# Editing a nanobody against an AbrB/MazE/SpoVT family protein

The target was an AbrB/MazE/SpoVT family DNA-binding domain-containing protein from a Candidatus Aenigmatarchaeota archaeon: MKKSIKCDCGGRTAVTELEILPGLFSEGYKCQKCGDTEFTEEQMRSALKKKEKAIKLMVTRKLGRVGGSLVLRIPNSATKAMNLKSGKEVRILLESKKLIIEAVD

The starting binder was a 117-residue nanobody: DVQLVESGGGVVQPGGSLRLSCVASGYTSSIRAVGWYRQAPGKEREKVAHIKSDGTTGYADSAKGRFTISRDESKNTVYLQMNSLRPEDTAAYYCRANTRYFGLKYWGQGTLVTVSS

Predicted complex (target, then binder):
Amino acid sequence: MKKSIKCDCGGRTAVTELEILPGLFSEGYKCQKCGDTEFTEEQMRSALKKKEKAIKLMVTRKLGRVGGSLVLRIPNSATKAMNLKSGKEVRILLESKKLIIEAVD
Amino acid sequence: DVQLVESGGGVVQPGGSLRLSCVASGYTSSIRAVGWYRQAPGKEREKVAHIKSDGTTGYADSAKGRFTISRDESKNTVYLQMNSLRPEDTAAYYCRANTRYFGLKYWGQGTLVTVSS
Repeated sequence: MKKSIKCDCGGRTAVTELEILPGLFSEGYKCQKCGDTEFTEEQMRSALKKKEKAIKLMVTRKLGRVGGSLVLRIPNSATKAMNLKSGKEVRILLESKKLIIEAVD
Repeated sequence: DVQLVESGGGVVQPGGSLRLSCVASGYTSSIRAVGWYRQAPGKEREKVAHIKSDGTTGYADSAKGRFTISRDESKNTVYLQMNSLRPEDTAAYYCRANTRYFGLKYWGQGTLVTVSS
């Protein structure tokens, strides 16, 4: 039987992956009844380390313009992490004020 | 950060009604859910009701049928309508917000509800 933490709603919690930044997950607990989430001290420490590492990789770039189109130069850290090369296809999803770029295959 | 301010508490007779308000300010777009909790003297804090950003709600058994949680997004306010109040509902009522990422929790200062004859 997996460990569980008692929720303030009276439900049982289960281990799951919790989102700590868009698309970045870390282990924690989620209540099966009300959906409330919790991290133990060790889990929070691990999640904070993951966040710090991700933030250090975060970059800001100015949009450029080529002809009538806006362009974004993809930073080298992202191209290396995603194994992107000139000519490779990417899938673009719009979510609110975000563009999500996924490598194809 | 998110700040929460509760209001609407007071003294009411058994069978009466009160409407609590929880006004959120700061980075309110980060809020995934708002809940009402209560703590009576000498007892542990317990969840009463919650409302999620997608509109789904949930209630503790002690609140079902008597309490209604609702939200006015234009005012960043969450309400708890409490009907058919009983002496055992006497407690400090707290609003809590939790965020979409990390599930960070923010608490208000509380508002006192006393149900007495």

The site combined a largely hydrophobic patch, formed by target residues E19 to P22 and the helical M44, A47, L48 and K51, with an acidic strand carrying D36, T37 and E38. The binder's CDR3 loop spanned both, placing Y101 and F102 on the patch and R96 and K105 against the strand. Binder framework residues Y37 and K47 met the target loop around D8, and H50 in CDR2 rested on target C34.

Numbering is sequential along each chain and follows no antibody scheme. Every structure and effect on binding described here came from computation, not experiment. Each trial edited the best design so far, called the template.

Trial 1. N98E, in CDR3, improved predicted binding. The asparagine had only grazed target D36, whereas the longer glutamate hydrogen-bonded to target T37. This put two negative charges close together, but D36 also gained a hydrogen bond from binder Y37 and a salt bridge from binder K47. The new polar contacts probably outweighed the repulsion, and the edit was kept.

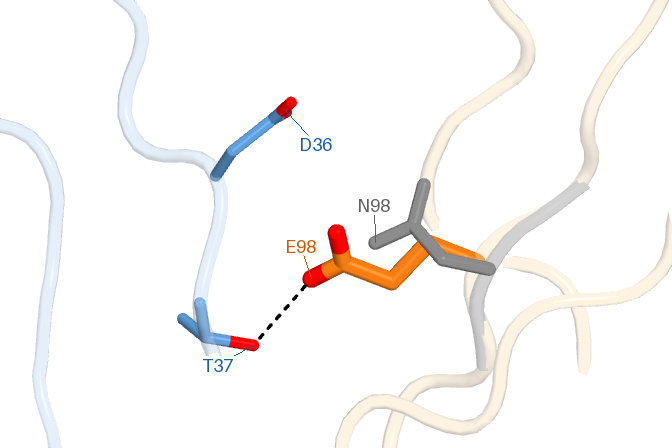
N98E beside target D36 and T37, with the old side chain gray, the new one orange and target residues blue. Here and below, any dashes link polar atoms that lie close in one sampled model; the description keeps to bonds found in a majority of the models.

Trial 2. After F102M, predicted binding improved. Methionine preserved the backbone hydrogen bond to target E19 and the packing against I20, M44 and L48, while giving up A47 and K51. A flexible chain may have fitted this patch more comfortably than a rigid ring, despite touching less of it. The edit joined N98E in the template.

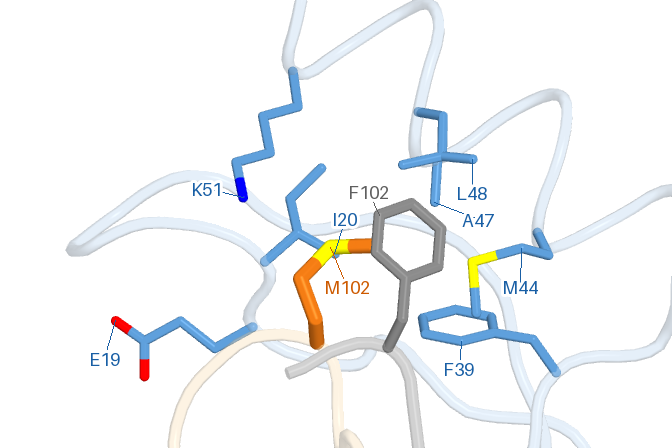
F102M among target E19, I20, M44, A47, L48 and K51.

Trial 3. The R96Y form was predicted to perform far worse than the template. Arginine had made a salt bridge with target D36, which a neutral tyrosine cannot reproduce. The variant could not be placed reliably on the target, so blaming the lost charge pair is an inference.

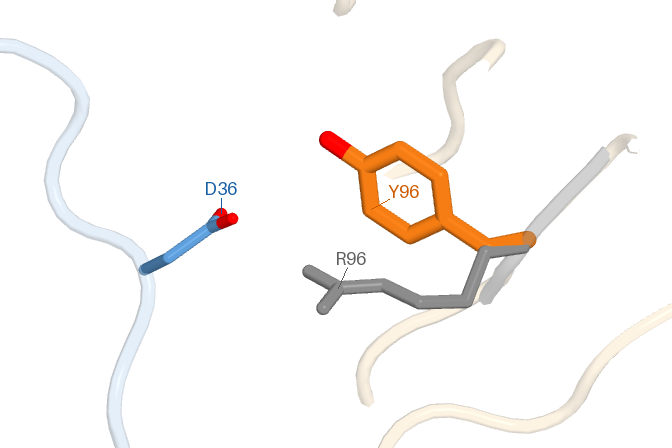
R96Y near target D36, with the variant laid onto the template's pose.

Trial 4. Y101V greatly weakened predicted binding. Tyrosine had lain along target E19, I20, L21 and P22, but valine reached only E19 and I20, and the neighboring binder M102 lost target L48. Hydrophobicity alone was apparently no substitute for the ring's reach and shape.

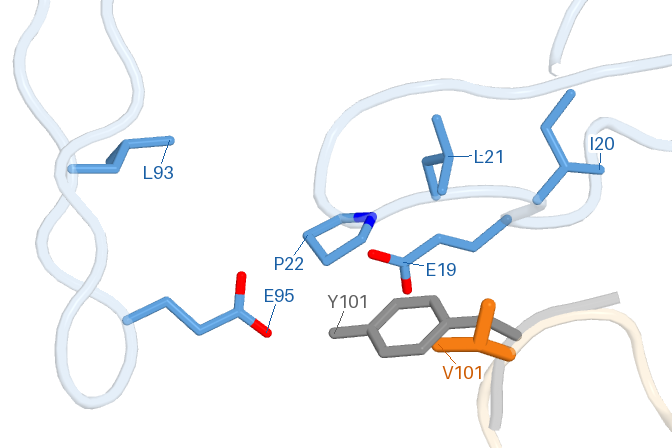
Y101V beside target E19, I20, L21 and P22.

Trial 5. With Y27L, in CDR1, modelled binding remained comparable. Leucine gave up the tyrosine's contact with target E95 and found no lasting partner, while binder M102 picked up target A47. The E95 contact seemed to matter little, and the template kept Y27.

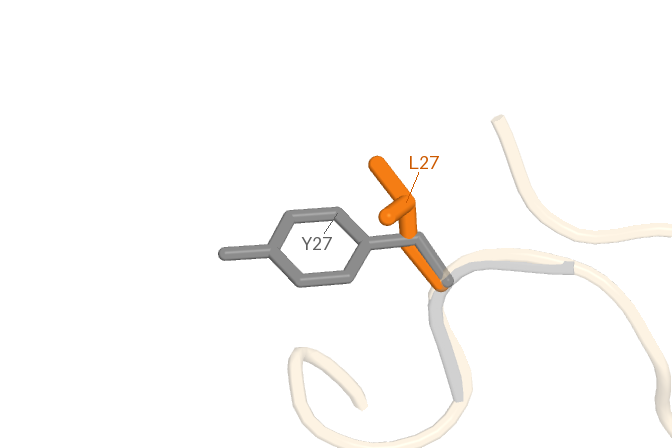
Y27L, with the earlier binder laid onto the new pose and no target residue near enough to draw.

Trial 6. The M102I form fared far worse than the template in the prediction. Methionine had nestled against target I20, M44 and L48 while its backbone bonded to E19; the variant had no dependable binding mode. Isoleucine is similar in size but branches at the beta carbon, which may have crowded that backbone pairing.

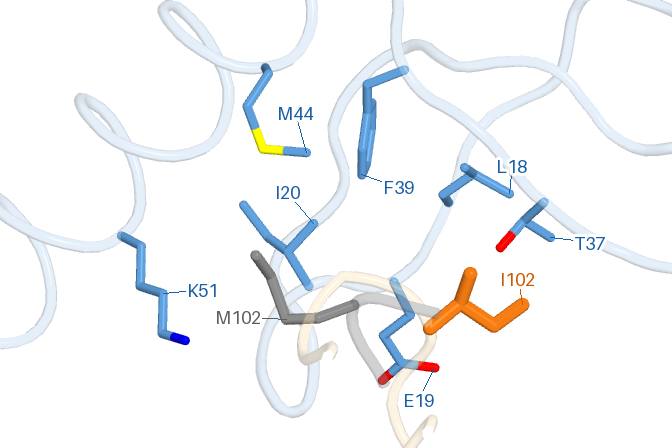
M102I among target E19, I20, F39, M44 and K51.

Trial 7. Y101W sharply weakened computed binding. Tryptophan covered the same target stretch, E19 to P22, and binder M102 even gained target A47. However, M102 lost its backbone hydrogen bond to target E19. The larger ring probably shifted the loop enough to spoil its neighbor's geometry.

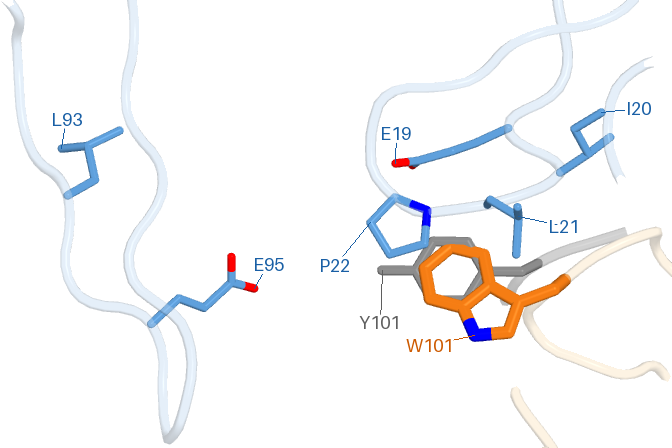
Y101W alongside target E19, I20, L21 and P22.

Trial 8. Predicted binding after K105L deteriorated badly. In the template, lysine donated a hydrogen bond to the backbone of target T37. No trustworthy complex emerged with leucine, plausibly because it offered this acidic strand neither a side-chain donor nor a positive charge.

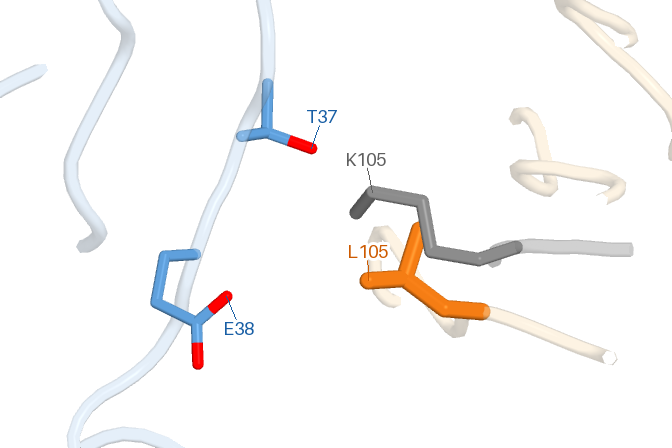
K105L near target T37 and E38.

Trial 9. The G103A form was predicted to outperform the template. Glycine had scarcely reached target T37, whereas the added methyl group packed against both T37 and F39. Binder R32 also gained a hydrogen bond to the backbone of target G35, and binder M102 reached target A47. Alanine probably filled a small gap and may have steadied CDR3. It was carried forward with N98E and F102M.

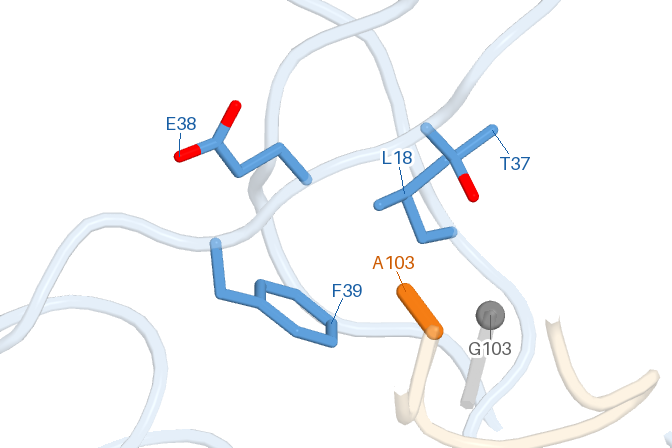
G103A beside target L18, T37, E38 and F39.

Trial 10. M102V greatly weakened predicted binding. Methionine by now touched target I20, M44, A47, L48 and K51, and replacing it left the binder's placement uncertain. Valine is shorter and shares isoleucine's beta branch, which suggested again that this position needed reach without bulk next to the backbone.

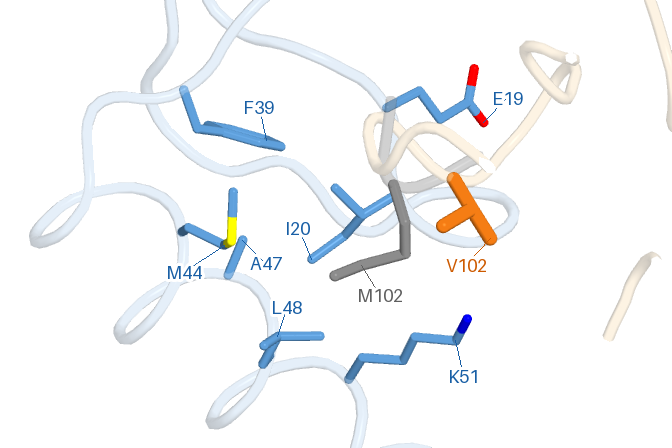
M102V among target I20, M44, A47, L48 and K51.

Trial 11. After R96G, computed binding fell steeply. Removing the side chain eliminated the salt bridge to target D36 and may have loosened the base of CDR3, though there was no reliable structure to inspect. With both a large and a tiny neutral replacement faring poorly, charge was the likeliest common factor.

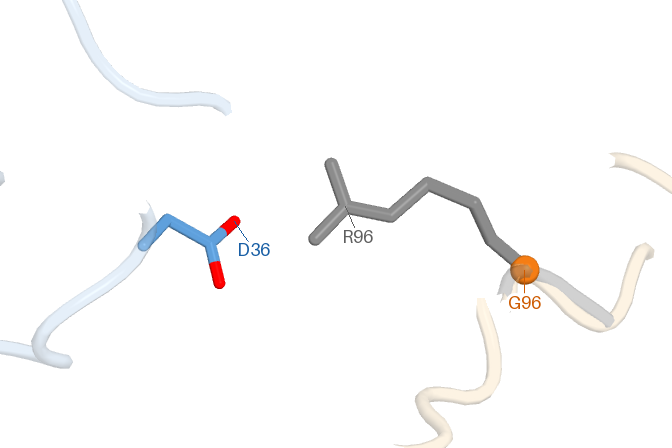
R96G near target D36, with the variant superposed on the template's pose.

Trial 12. The Y27K form was predicted to perform on a par with the template. Tyrosine now only brushed target S96, and lysine made no persistent contact. As with leucine, the result suggested a tolerant position at the rim of the interface. The edit was not kept.

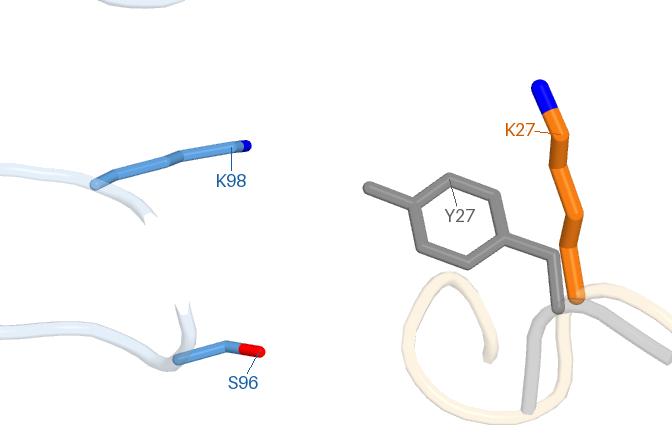
Y27K near target S96 and K98.

Trial 13. A103N markedly weakened modelled binding. Asparagine retained target T37 and F39, reached L18, and hydrogen-bonded to both the backbone and side chain of T37. Elsewhere, though, binder R32 lost its bond to target G35, and binder Y37 lost target D8 and D36. Accommodating the larger residue apparently cost more across the interface than it gained locally.

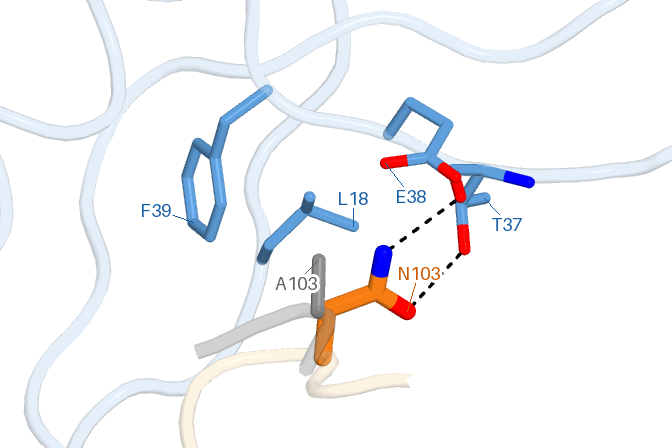
A103N beside target L18, T37 and F39.

Trial 14. When M102I was repeated on the template containing A103, predicted binding again deteriorated severely. Methionine's broad contact with target I20 and the helical residues gave way to an unresolved binding mode. The neighboring alanine evidently did not make a beta-branched residue acceptable here.

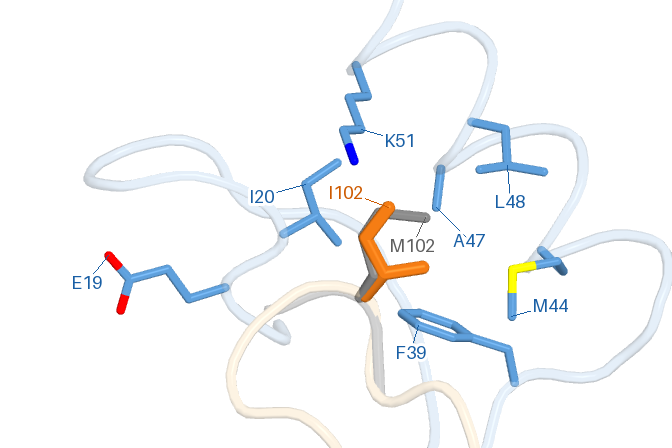
M102I among target E19, I20, M44, A47, L48 and K51.

Trial 15. The A103L form came out far below the template in predicted binding. Leucine added target L18 to the T37 and F39 contacts, binder M102 gained a backbone hydrogen bond with target I20, and binder K105 gained a bond to T37. Against that, binder R32 and E98 lost their bonds to the target backbone at G35 and T37, respectively, and binder Y101 came off target E19. Like asparagine, leucine seemed too large to fit without displacing other contacts.

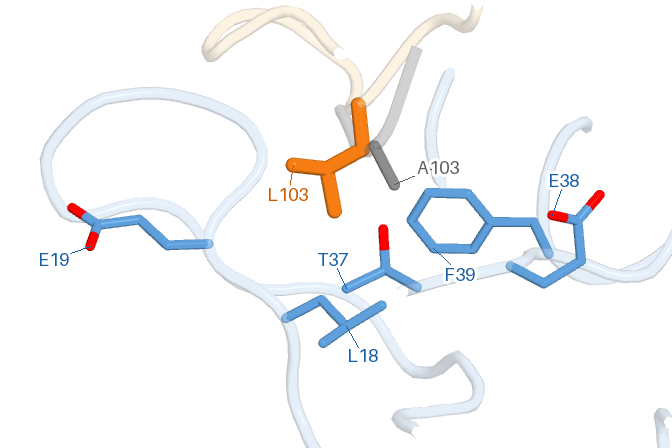
A103L beside target L18, E19, T37 and F39.

Trial 16. Y101N greatly weakened predicted binding. Tyrosine had covered target E19 to P22 and, in this template, E95. The variant could not be positioned with confidence, but a small polar amide presumably could not replace that broad packing surface.

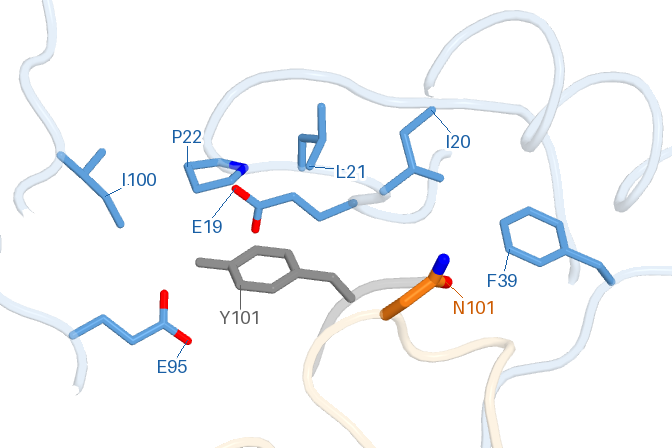
Y101N near target E19 to P22 and E95, with the variant laid onto the template's pose.

Trial 17. Following R32L, in CDR1, computed binding deteriorated sharply. Arginine had hydrogen-bonded to the backbone of target G35, which leucine's side chain cannot do. The resulting complex was too uncertain to interpret, although the loss of the same bond with A103N and A103L supported a role for it.

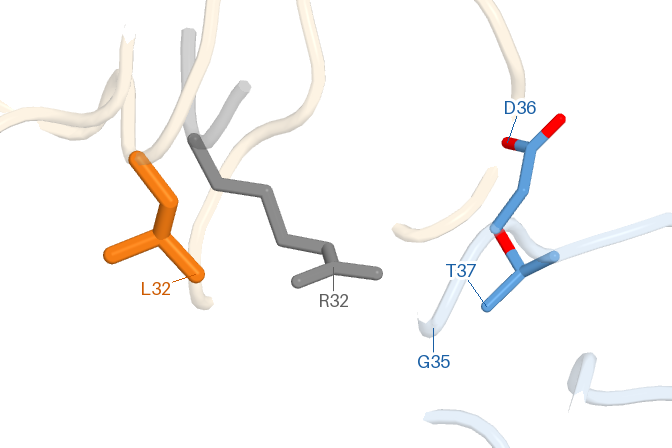
R32L near target G35, D36 and T37.

Trial 18. The K105A form was predicted to bind far worse than the template. Alanine could not supply lysine's hydrogen bond to the backbone of target T37, and no convincing arrangement was found. Since leucine had fared similarly, the missing amino group was a likelier cause than the replacement's size.

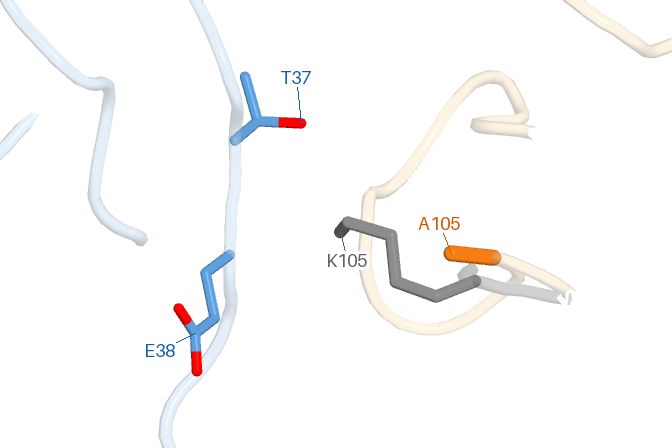
K105A near target T37 and E38, with the variant superposed on the template's pose.

The best design carried N98E, F102M and G103A, had a confidently modelled interface, and was predicted to bind far better than the starting nanobody: DVQLVESGGGVVQPGGSLRLSCVASGYTSSIRAVGWYRQAPGKEREKVAHIKSDGTTGYADSAKGRFTISRDESKNTVYLQMNSLRPEDTAAYYCRAETRYMALKYWGQGTLVTVSS

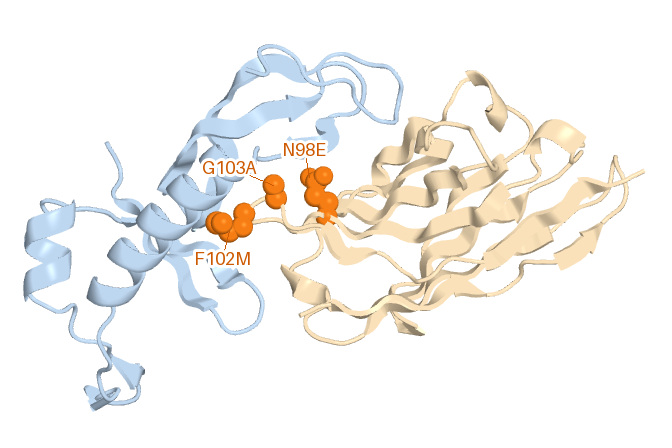
The final complex, with the target pale blue, the binder pale orange and the side chains changed from the start as orange spheres.

Against this target, the predictions favor a closely fitted CDR3. Binder position 101 did best as tyrosine, lying along target E19 to P22. Position 102 did best as methionine, reaching between target I20 and the helical residues while its backbone paired with E19. Position 103 favored alanine, just large enough to meet target T37 and F39.

Along the acidic strand, the predictions favor long polar side chains: binder R96 paired with target D36, binder R32 and K105 bonded to the target backbone at G35 and T37, and binder E98 bonded to T37 despite the negative charge nearby. Binder position 27 made little difference. The changes to avoid are neutral replacements for those three basic residues, beta branching at 102, anything bulkier than alanine at 103, and a smaller side chain or larger ring at 101. Extra local contacts were no guarantee of better predicted binding when hydrogen bonds elsewhere were lost.